The target was a bacterial KTSC domain-containing protein: MEQIINGLKYDTERAALVATDRWWDGQNFERNGRNTYLYRTKAGRFFVHRTSLRQGERDHIEPVSPDDARQYYEDLPEHEMTYAEAFGDEAPEA

The starting antibody Fv, its VH and VL each numbered sequentially, was: VH: EVQLVESGGGVVQPGGSLRLSCVASGFTFSKTDMNWVRQAPGKGLEWVAFVRYKGGNKYYAESVRGRFTISRDDSKNTVFLQMDSLRPEDTAIYYCAKFPERDGGTKTQRYFDHWGQGTLVTVSS VL: QSALTQPASVSGSPGQSITISCTGTSSDIEKYGHWSWYRQHPGEAPKAIIFDVSKRPSGISNRFSGSKFGNTASLTISGLQAEDEADYYCAAQAAGTALLFGGGTKVTVL

Structure prediction before any mutation:
């Protein structure tokens, strides 16, 4: 999916997947057919791609701040990158 | 020292029910995705069910969806498989298997790094 | 659902190398990129020997190596020994499963 938002091109096929809640079971009963994908562009910007298998709902792209992207990383259960790979630093120890 | 010990297998008639248990030790259970994998006599391996760490998402093979329920009790380091409406095709050794422990800042890994010895379920009249 | 195809059997003599193939029919398996291999001796539980295409778990001999080319993963056992006689299963992420298993390959040491 590709979309221009505020003069910037966001493309799920060119960006790196960072984190997701996707589970491919053909029907996605556990999330009512909806998935969330956190991406990082080559320029280091973050966006979320929301998908739905439900009729009447549309897929869309939402650019997000780095702070919101860190929150998505914490909340989304599947990670395709380490925290340091995604954000350029380690998560601080508590 | 990782151990996964399955129990609850046995012989049951078609249409019957069984509940399997798997008691875990030697790792942080609450940070670990748990799975059931079965093997029919003389056949290959088939993934059956998954439960995400901390009682999160649950997923099932199509062959068992609607009949089997996976659950976990993190206070007892135990994962369960409730099997209802059993059929002869469900006859298998049922293994408890784990994915590697999660660290919130690492890549998610998907391979079964440890397995139990299995418990036999036989469905026959 | 997508199949992973393995040869039914492979044989070799002690000291030789053998290779077991595992071929997926779906590009979805390539997209996920997570291939693993399991060894099962008769009457025992499976044991992971390769993960993430080519990585060995701790305690697994470097005689076991893994690779991937296109939709085909390969397990190579070098310096074949009698204890390597077992069933070997590949697995990969696929639609509808946590991991999809191949049908298994029986390795015989002659």
């Amino acid at each position: 999916m590709e979309q221009i938002i505020n003069g910037l091109k966001y493309d799920t096929e060119r960006a790196a997947l960072v984190a997701t809640d996707r589970w491919w079971d053909g029907q996605n009963f556990e999330r009512n057919g909806r998935n969330t994908y956190l991406y990082r562009t080559k320029a280091g910007r973050f966006f979320v791609h929301r998908t739905s298998l439900r009729q009447g709902e549309r897929d869309h792209i939402e650019p997000v701040s780095p702070d919101d992207a860190r929150q998505y990383y914490e909340d989304l259960p599947e990670h395709e990158m380490t925290y340091a790979e995604a954000f350029g630093d380690e998560a601080p120890e508590a | 020292e990782v151990q996964l010990v399955e129990s609850g297998g046995g012989v049951v008639q078609p249409g019957g029910s069984l509940r399997l248990s798997c008691v875990a030790s030697g790792f942080t259970f609450s940070k670990t995705d748990m799975n059931w994998v079965r093997q029919a006599p003389g056949k290959g391996l088939e993934w059956v069910a998954f439960v995400r760490y901390k009682g999160g998402n649950k997923y099932y093979a199509e062959s068992v969806r609607g009949r089997f329920t996976i659950s976990r009790d993190d206070s007892k380091n135990t994962v369960f498989l409730q099997m209802d409406s059993l059929r002869p095709e469900d006859t298998a050794i049922y293994y408890c298997a784990k994915f590697p422990e999660r660290d919130g800042g690492t890549k998610t890994q998907r391979y079964f790094d440890h397995w139990g010895q299995g418990t036999l379920v036989t469905v026959s009249s | 659902q997508s199949a992973l195809t393995q040869p039914a059997s492979v044989s070799g003599s002690p000291g030789q190398s053998i290779t077991i193939s595992c071929t997926g029919t779906s590009s979805d398996i390539e997209k996920y990129g997570h291939w693993s291999w399991y060894r099962q001796h008769p009457g025992e539980a499976p044991k992971a020997i390769i993960f993430d295409v080519s990585k060995r778990p701790s305690g697994i001999s470097n005689r076991f190596s893994g690779s991937k080319f296109g939709n085909t993963a390969s397990l190579t056992i070098s310096g074949l020994q009698a204890e390597d006689e077992a069933d070997y299963y590949c697995a990969a992420q696929a639609a509808g499963t946590a991991l999809l298993f191949g049908g298994g390959t029986k390795v015989t040491v002659l």

Every structure and binding verdict here came from computed predictions rather than measurements.

The first trial put serine in place of VH Gly104, histidine in place of VH Thr106, phenylalanine in place of VL Tyr32 and asparagine in place of VL Gly96. These edits were predicted to render the binder far less potent than the parent sequence, meaning the best design to that point. The variant had no reliable pose. In the parent, both VH residues had bonded through their backbones to the target's His79, and VL Gly96 to the target's Trp24, so replacing the glycines may have disturbed the loop shapes behind those hydrogen bonds.

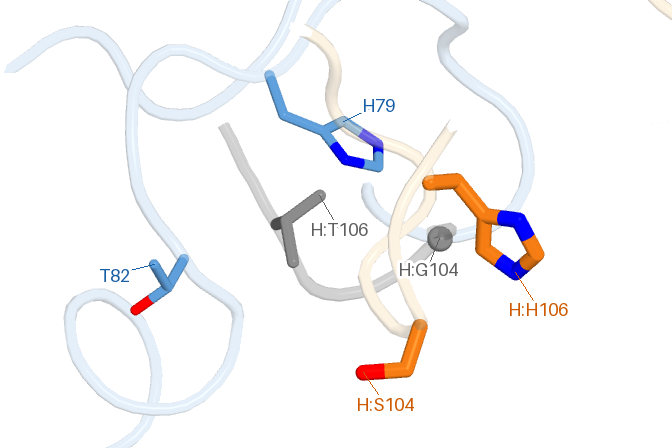
Histidine in place of VH Thr106 and serine in place of VH Gly104 are overlaid on the parent pose near target His79 and Thr82, with old side chains gray, new ones orange and target residues blue. Here and below, any dashes link polar atoms that lie close in one sampled model; the description keeps to bonds found in a majority of the models.

A variant with glutamine in place of VH Asn57, glycine in place of VH Arg102, leucine in place of VH Thr106 and threonine in place of VL Tyr32 was predicted to be strongly affinity-lowering. It could not be placed with confidence. VH Arg102 had engaged the target's Pro77 and Glu78, and VL Tyr32 had rested against target Arg22, but neither loss could be singled out.

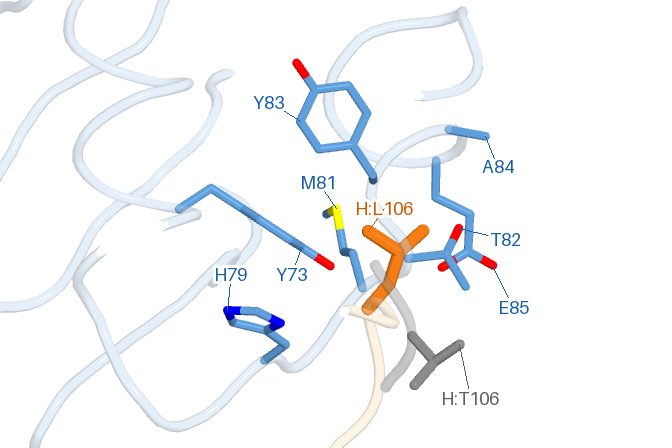
Leucine in place of VH Thr106 is overlaid on the parent pose near target Tyr73, His79 and Met81 to Glu85.

Taken on its own, glutamine in place of VL Ala98 appeared to disfavor binding in the model. The alanine had only grazed target Trp23, and the variant found no dependable pose. A longer, polar side chain may have been awkward in this parent's binding geometry.

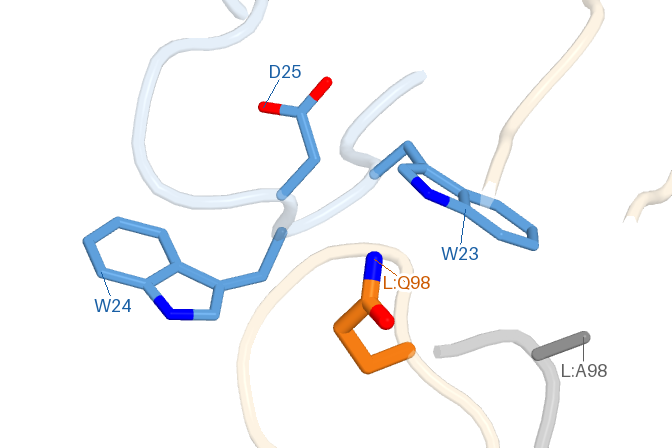
Glutamine in place of VL Ala98 is overlaid on the parent pose near target Trp23, Trp24 and Asp25.

Histidine in place of VH Lys58, lysine in place of VH Thr108 and leucine in place of VL Ala98 were together flagged by the prediction as binding far more loosely than the parent sequence. No clear pose emerged. Of the replaced residues, only the threonine had been well engaged, lying against target Glu78 and hydrogen-bonding to the backbone of target His79. A long lysine may have fitted this close approach poorly.

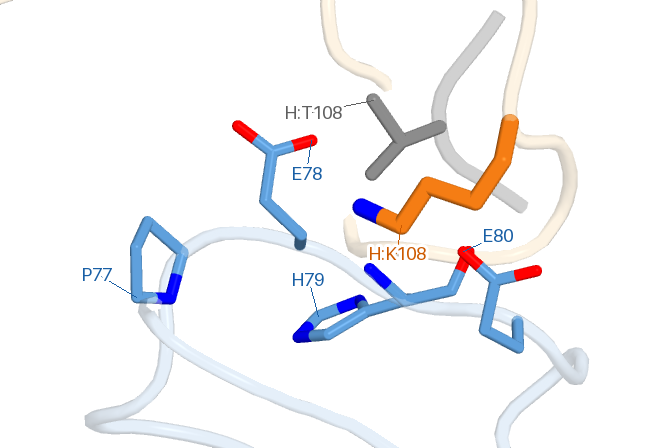
Lysine in place of VH Thr108 is overlaid on the parent pose near target Pro77 to Glu80.

For lysine in place of VH Arg102, the computed verdict was beneficial, and the variant became the parent sequence. Lysine kept the hydrogen bond to the backbone of target Pro77 but gave up the salt bridge to target Glu78. Elsewhere, VH Tyr59 gained a hydrogen bond to target Asn28 and VH Arg110 settled against target Trp24, while VH Gly104 released target His79. With VH Arg52 and VH Arg110 already paired to the glutamate, the lost bridge was perhaps dispensable.

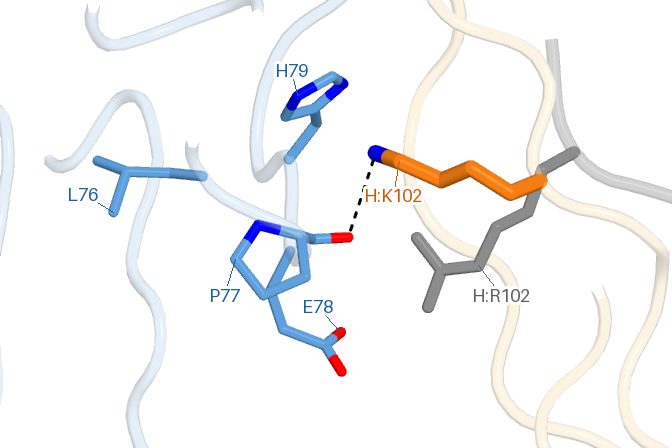
Lysine in place of VH Arg102 is shown with target Leu76 to His79.

Tryptophan in place of VH Phe99, glycine in place of VH Arg110 and glutamate in place of VL Leu99 were predicted to render the binder much less potent. The pose became uncertain. Glycine could supply neither the arginine's salt bridge to target Glu78 nor its packing against target Trp24. The other two positions had made no steady target contact, though they may have supported the binder's loops.

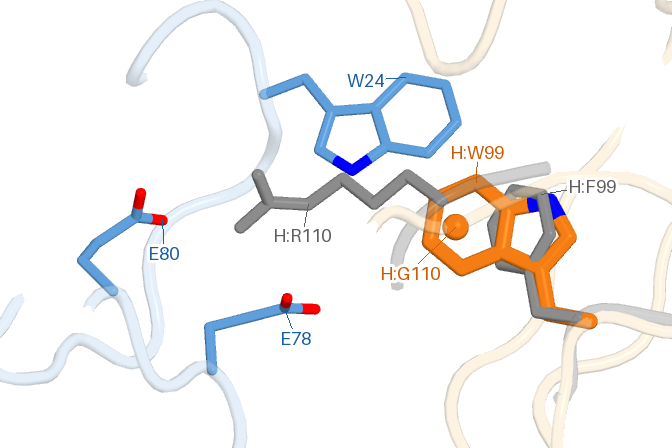
Glycine in place of VH Arg110 and tryptophan in place of VH Phe99 are overlaid on the parent pose near target Trp24, Glu78 and Glu80.

A variant with phenylalanine in place of VH Tyr59, tyrosine in place of VH Phe99, arginine in place of VH Lys107 and leucine in place of VL Ala95 was predicted to be affinity-enhancing, and all four edits were carried forward. VH Phe59 lost the hydrogen bond to target Asn28 but spread its packing from target Trp23 to Trp24 and Asp25. VH Arg107 formed a salt bridge and a hydrogen bond with target Glu80, where lysine had only packed. VL Leu95, at a previously idle position, lay against target Glu78, His79 and Glu80 and bonded through its backbone to target Arg22. VH Tyr99 still made no steady contact.

The pose also shifted. Target Trp23 exchanged VH Trp47 for VH Asn57 and VH Lys58, VH Gly105 bonded to target Tyr73, and VH Lys102 and VH Thr106 lost hydrogen bonds. Fuller coverage of the target's Glu78 to Glu80 stretch plausibly helped, but no edit could be credited alone.

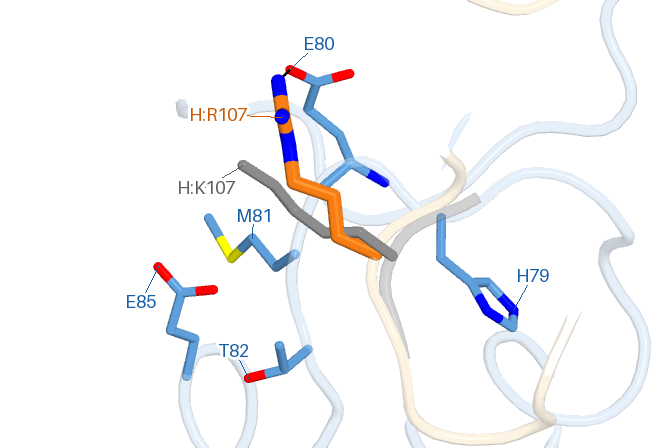
Arginine in place of VH Lys107 is shown with target His79 to Thr82 and Glu85.

Tyrosine in place of VH Phe59, serine in place of VL Ala94 and isoleucine in place of VL Thr97 were flagged as far looser in predicted binding. The tyrosine no longer packed against target Trp23, and the isoleucine only brushed target Arg22, on which threonine had rested. VH Gly104 regained its bond to target His79, but the salt bridges from VL Asp28 to target Arg22 and from VH Arg107 to target Glu80 disappeared, as did the bond from VL Lys31 to target Glu13. Disruption around the target's arginine may have contributed.

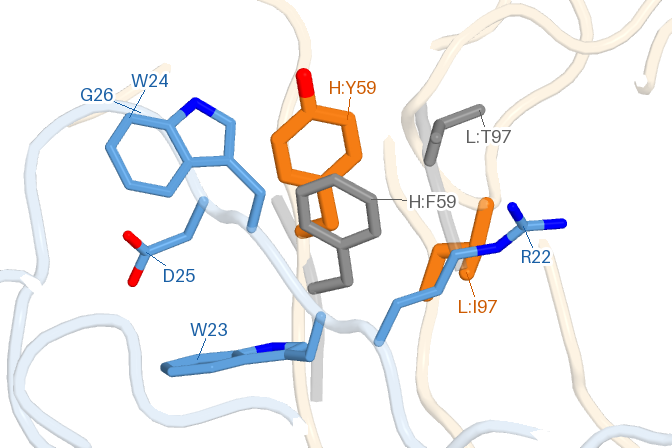
Tyrosine in place of VH Phe59 and isoleucine in place of VL Thr97 are shown with target Arg22 to Gly26.

For glutamine in place of VH Asn57, tyrosine in place of VH Phe59 and proline in place of VH Gly104, the computed verdict was beneficial, and all three entered the parent sequence. This time the tyrosine lay against target Trp23 and Glu30, and VH Trp47 returned to that tryptophan. Yet the glutamine surrendered asparagine's packing and its hydrogen bonds to target Glu30 and Arg31, the proline made no steady contact, and VH Lys58 and VH Arg107 each lost a polar interaction. The contacts did not readily explain the gain, although proline may have stiffened its loop usefully.

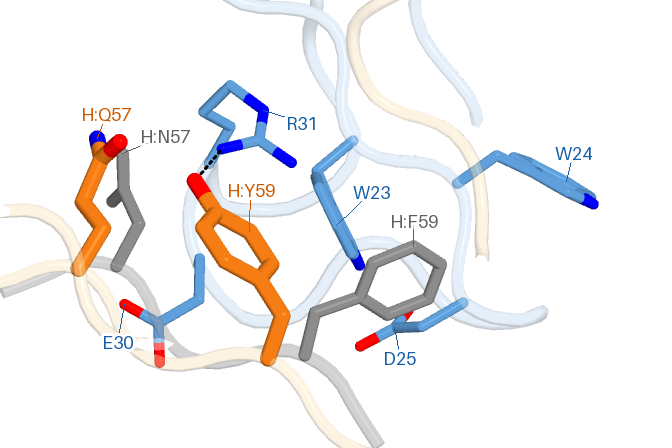
Tyrosine in place of VH Phe59 and glutamine in place of VH Asn57 are shown with target Trp23 to Asp25, Glu30 and Arg31.

Leucine in place of VH Phe50, aspartate in place of VL Gly96 and glutamine in place of VL Ala98 were expected to render the binder far less potent. The phenylalanine's contact with target Trp23 was gone, and both leucine and glutamine met target Trp24 instead. Aspartate lost the backbone pairing that glycine had made with that residue. VL Asp28, VL Lys31 and VL Tyr32 also shed contacts, suggesting a disturbance across the VL side of the interface.

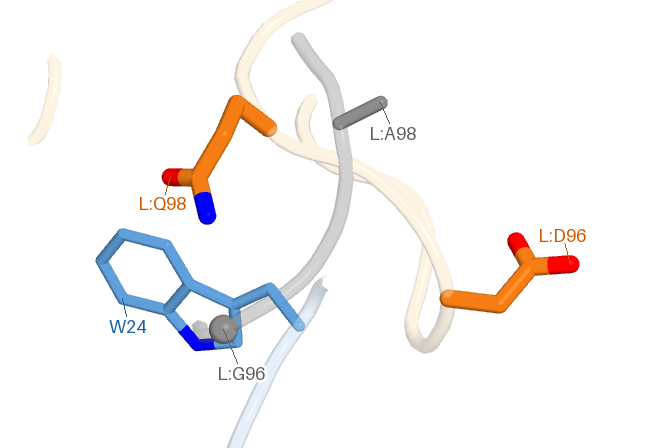
Aspartate in place of VL Gly96 and glutamine in place of VL Ala98 are shown near target Trp24, with the parent overlaid on the new pose.

A variant with threonine in place of VH Arg52, tryptophan in place of VH Tyr59, aspartate in place of VH Gly105 and phenylalanine in place of VL Tyr32 was modelled as strongly affinity-lowering. Threonine lost the salt bridge to target Glu78 and scarcely reached target Pro77. Aspartate lost the backbone bond to target Tyr73 and brought its negative charge near target Glu90. The tryptophan still met target Trp23, while the phenylalanine let go of target Glu80. A more negative binder probably suited this acidic surface poorly.

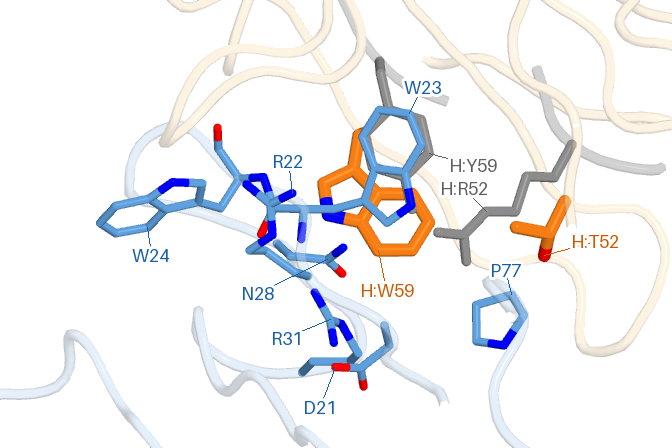
Tryptophan in place of VH Tyr59 and threonine in place of VH Arg52 are shown with target residues including Trp23, Arg31 and Pro77.

Taken together, arginine in place of VH Gln57, phenylalanine in place of VH Tyr59, aspartate in place of VH Thr106 and lysine in place of VH Arg107 appeared to disfavor modelled binding greatly. No trustworthy pose remained. VH Arg107 had lain along target Glu80 to Thr82 and bonded to the backbone there. Removing it while adding an acid next door may have been costly.

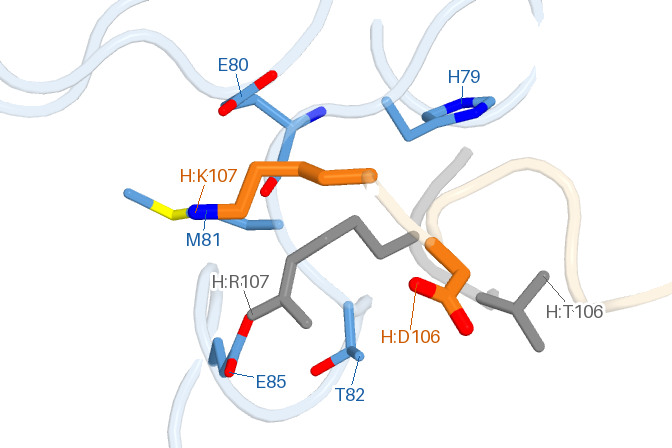
Lysine in place of VH Arg107 and aspartate in place of VH Thr106 are overlaid on the parent pose near target His79 to Thr82 and Glu85.

Leucine in place of VH Tyr59, tyrosine in place of VH Arg107 and glycine in place of VH Arg110 were flagged as much looser in computed binding. The variant could not be positioned reliably. It lacked an aromatic partner for target Trp23 and the arginines that had met target Glu78 and Glu80, so both main contact patches probably suffered.

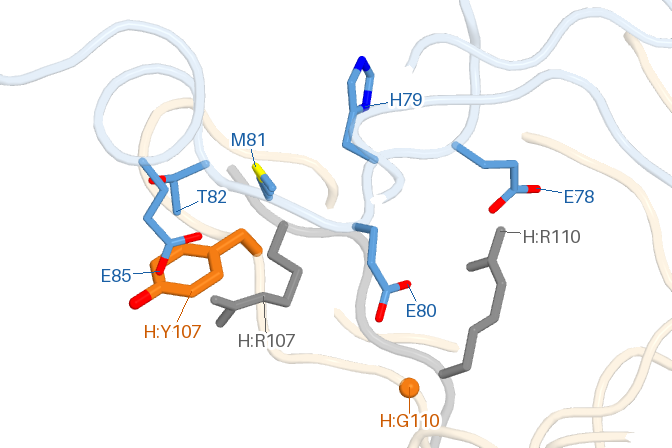
Tyrosine in place of VH Arg107 and glycine in place of VH Arg110 are overlaid on the parent pose near target Glu78 to Thr82.

For histidine in place of VH Thr108, the predicted verdict was severely detrimental. Histidine preserved the hydrogen bonds to target His79 and even added contacts with target Pro77 and Glu78, while VH Tyr59 slipped off target Glu30. These changes did not account for so large a decline. The site may simply have preferred a compact side chain.

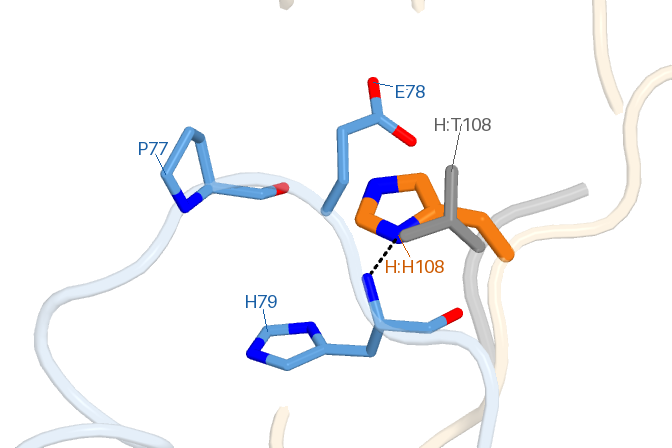
Histidine in place of VH Thr108 is shown with target Pro77, Glu78 and His79.

Histidine in place of VL Tyr32 was predicted to leave the binder about as potent as the parent sequence, which was retained. The smaller ring stayed against target Leu17 but lost target Glu80, suggesting that the latter contact contributed little.

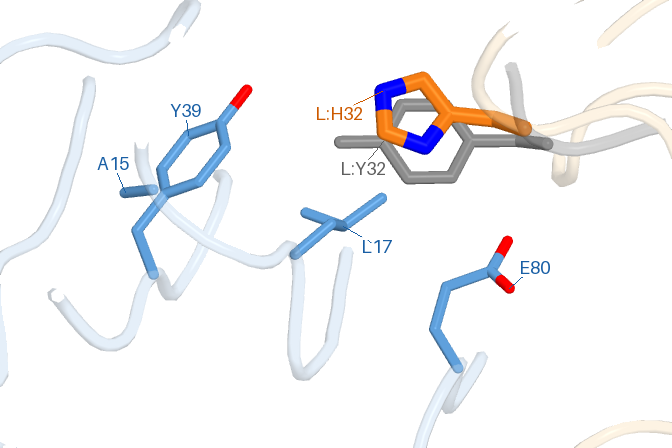
Histidine in place of VL Tyr32 is shown with target Ala15, Leu17, Tyr39 and Glu80.

A variant with serine in place of VH Tyr59, aspartate in place of VH Thr108 and glycine in place of VL Asp28 was computed to be strongly affinity-lowering. Its pose was unresolved. The edits removed a ring from beside target Trp23 and the salt-bridge partner of target Arg22, and the new aspartate may have been repelled by target Glu78.

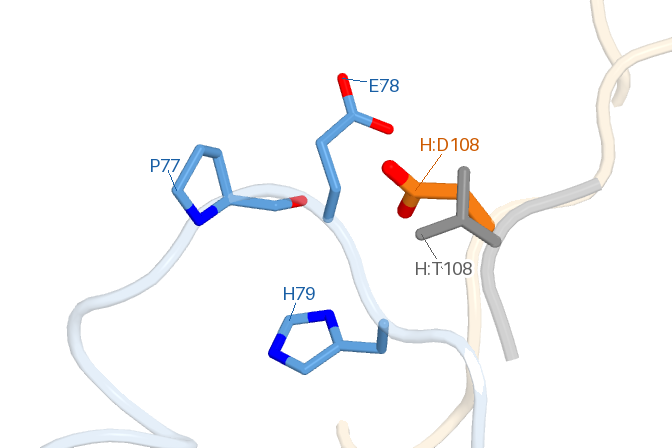
Aspartate in place of VH Thr108 is overlaid on the parent pose near target Pro77, Glu78 and His79.

Taken on its own in the current parent sequence, glutamine in place of VL Ala98 appeared roughly binding-neutral in the model and was not kept. Where alanine had skimmed target Trp23, glutamine lay against target Trp24. VH Arg107 regained its salt bridge to target Glu80, while VH Trp47 left target Trp23. The same edit had been unfavorable in the starting design, so the intervening edits and shift in pose may have made room for it.

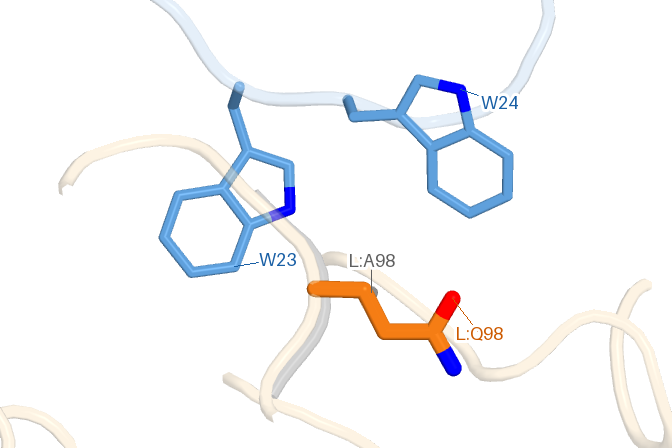
Glutamine in place of VL Ala98 is shown with target Trp23 and Trp24.

Asparagine in place of VH Gly105 was flagged as far looser in predicted binding. Glycine's backbone had hydrogen-bonded to target Tyr73 and Tyr83, whereas asparagine made only glancing contact with target Thr82, Tyr83 and Ala91. VH Lys102 switched from target His79 to Pro77, VL Lys31 lost its bond to the backbone of target Glu13, and new packing elsewhere did not compensate. The loop's close approach probably depended on the absence of a side chain.

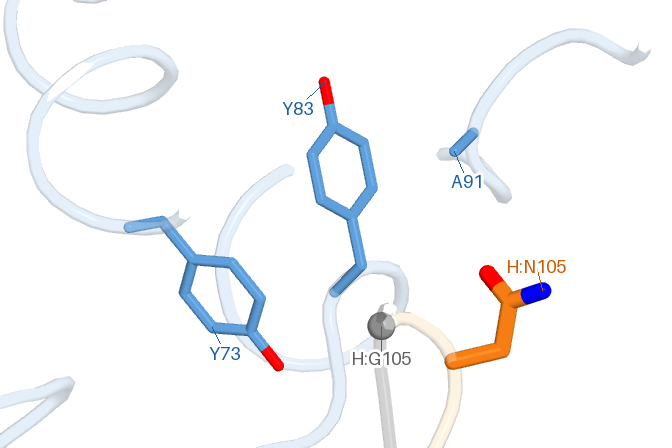
Asparagine in place of VH Gly105 is shown with target Tyr73, Tyr83 and Ala91.

The best design carried Gln57, Tyr99, Lys102, Pro104 and Arg107 in VH and Leu95 in VL, with VH position 59 back at its original tyrosine. It had a confidently modelled interface and was predicted to bind far better than the starting design.

Its sequence was: VH: EVQLVESGGGVVQPGGSLRLSCVASGFTFSKTDMNWVRQAPGKGLEWVAFVRYKGGQKYYAESVRGRFTISRDDSKNTVFLQMDSLRPEDTAIYYCAKYPEKDPGTRTQRYFDHWGQGTLVTVSS VL: QSALTQPASVSGSPGQSITISCTGTSSDIEKYGHWSWYRQHPGEAPKAIIFDVSKRPSGISNRFSGSKFGNTASLTISGLQAEDEADYYCAAQALGTALLFGGGTKVTVL

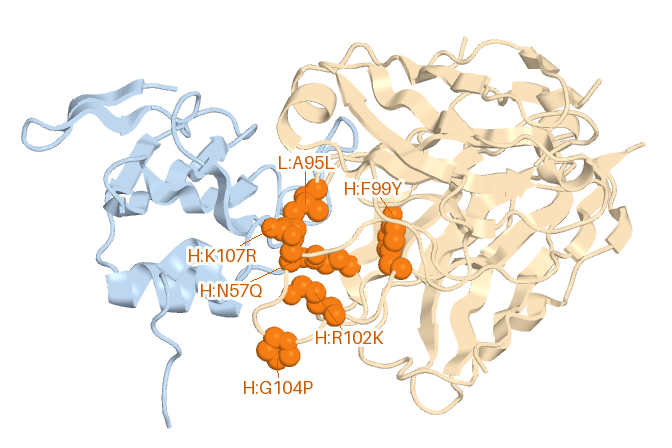
The whole final complex is shown with the target pale blue, the binder pale orange and the side chains that differ from the start as orange spheres.

The predictions favored a binder that held two stretches of the target at once. Along the target's Pro77 to Tyr83, they favored basic side chains: VH Arg52 and VH Arg110 for target Glu78, VH Arg107 for target Glu80, and lysine over arginine at VH position 102, the only improvement traced to a single edit. Backbone pairing with this stretch was best served by VH Gly105 and the compact VH Thr108, each very costly to replace even alone. VL Leu95 added nonpolar packing.

Along the target's Arg22 to Trp24, the favored design surrounded target Trp23 with the aromatic VH Trp47, VH Phe50 and VH Tyr59, offered the acidic VL Asp28 to target Arg22, and paired the backbone of VL Gly96 with target Trp24. Histidine was tolerated at VL position 32, while glutamine at VL position 98 depended on context, and both tyrosine and phenylalanine at VH position 59 appeared in improved designs. On evidence drawn largely from combined edits, the predictions argued against placing acids at VH positions 105, 106 or 108, removing the arginines that faced the target's glutamates, stripping rings from around target Trp23, or adding side chains to the glycines that paired with the target's backbone.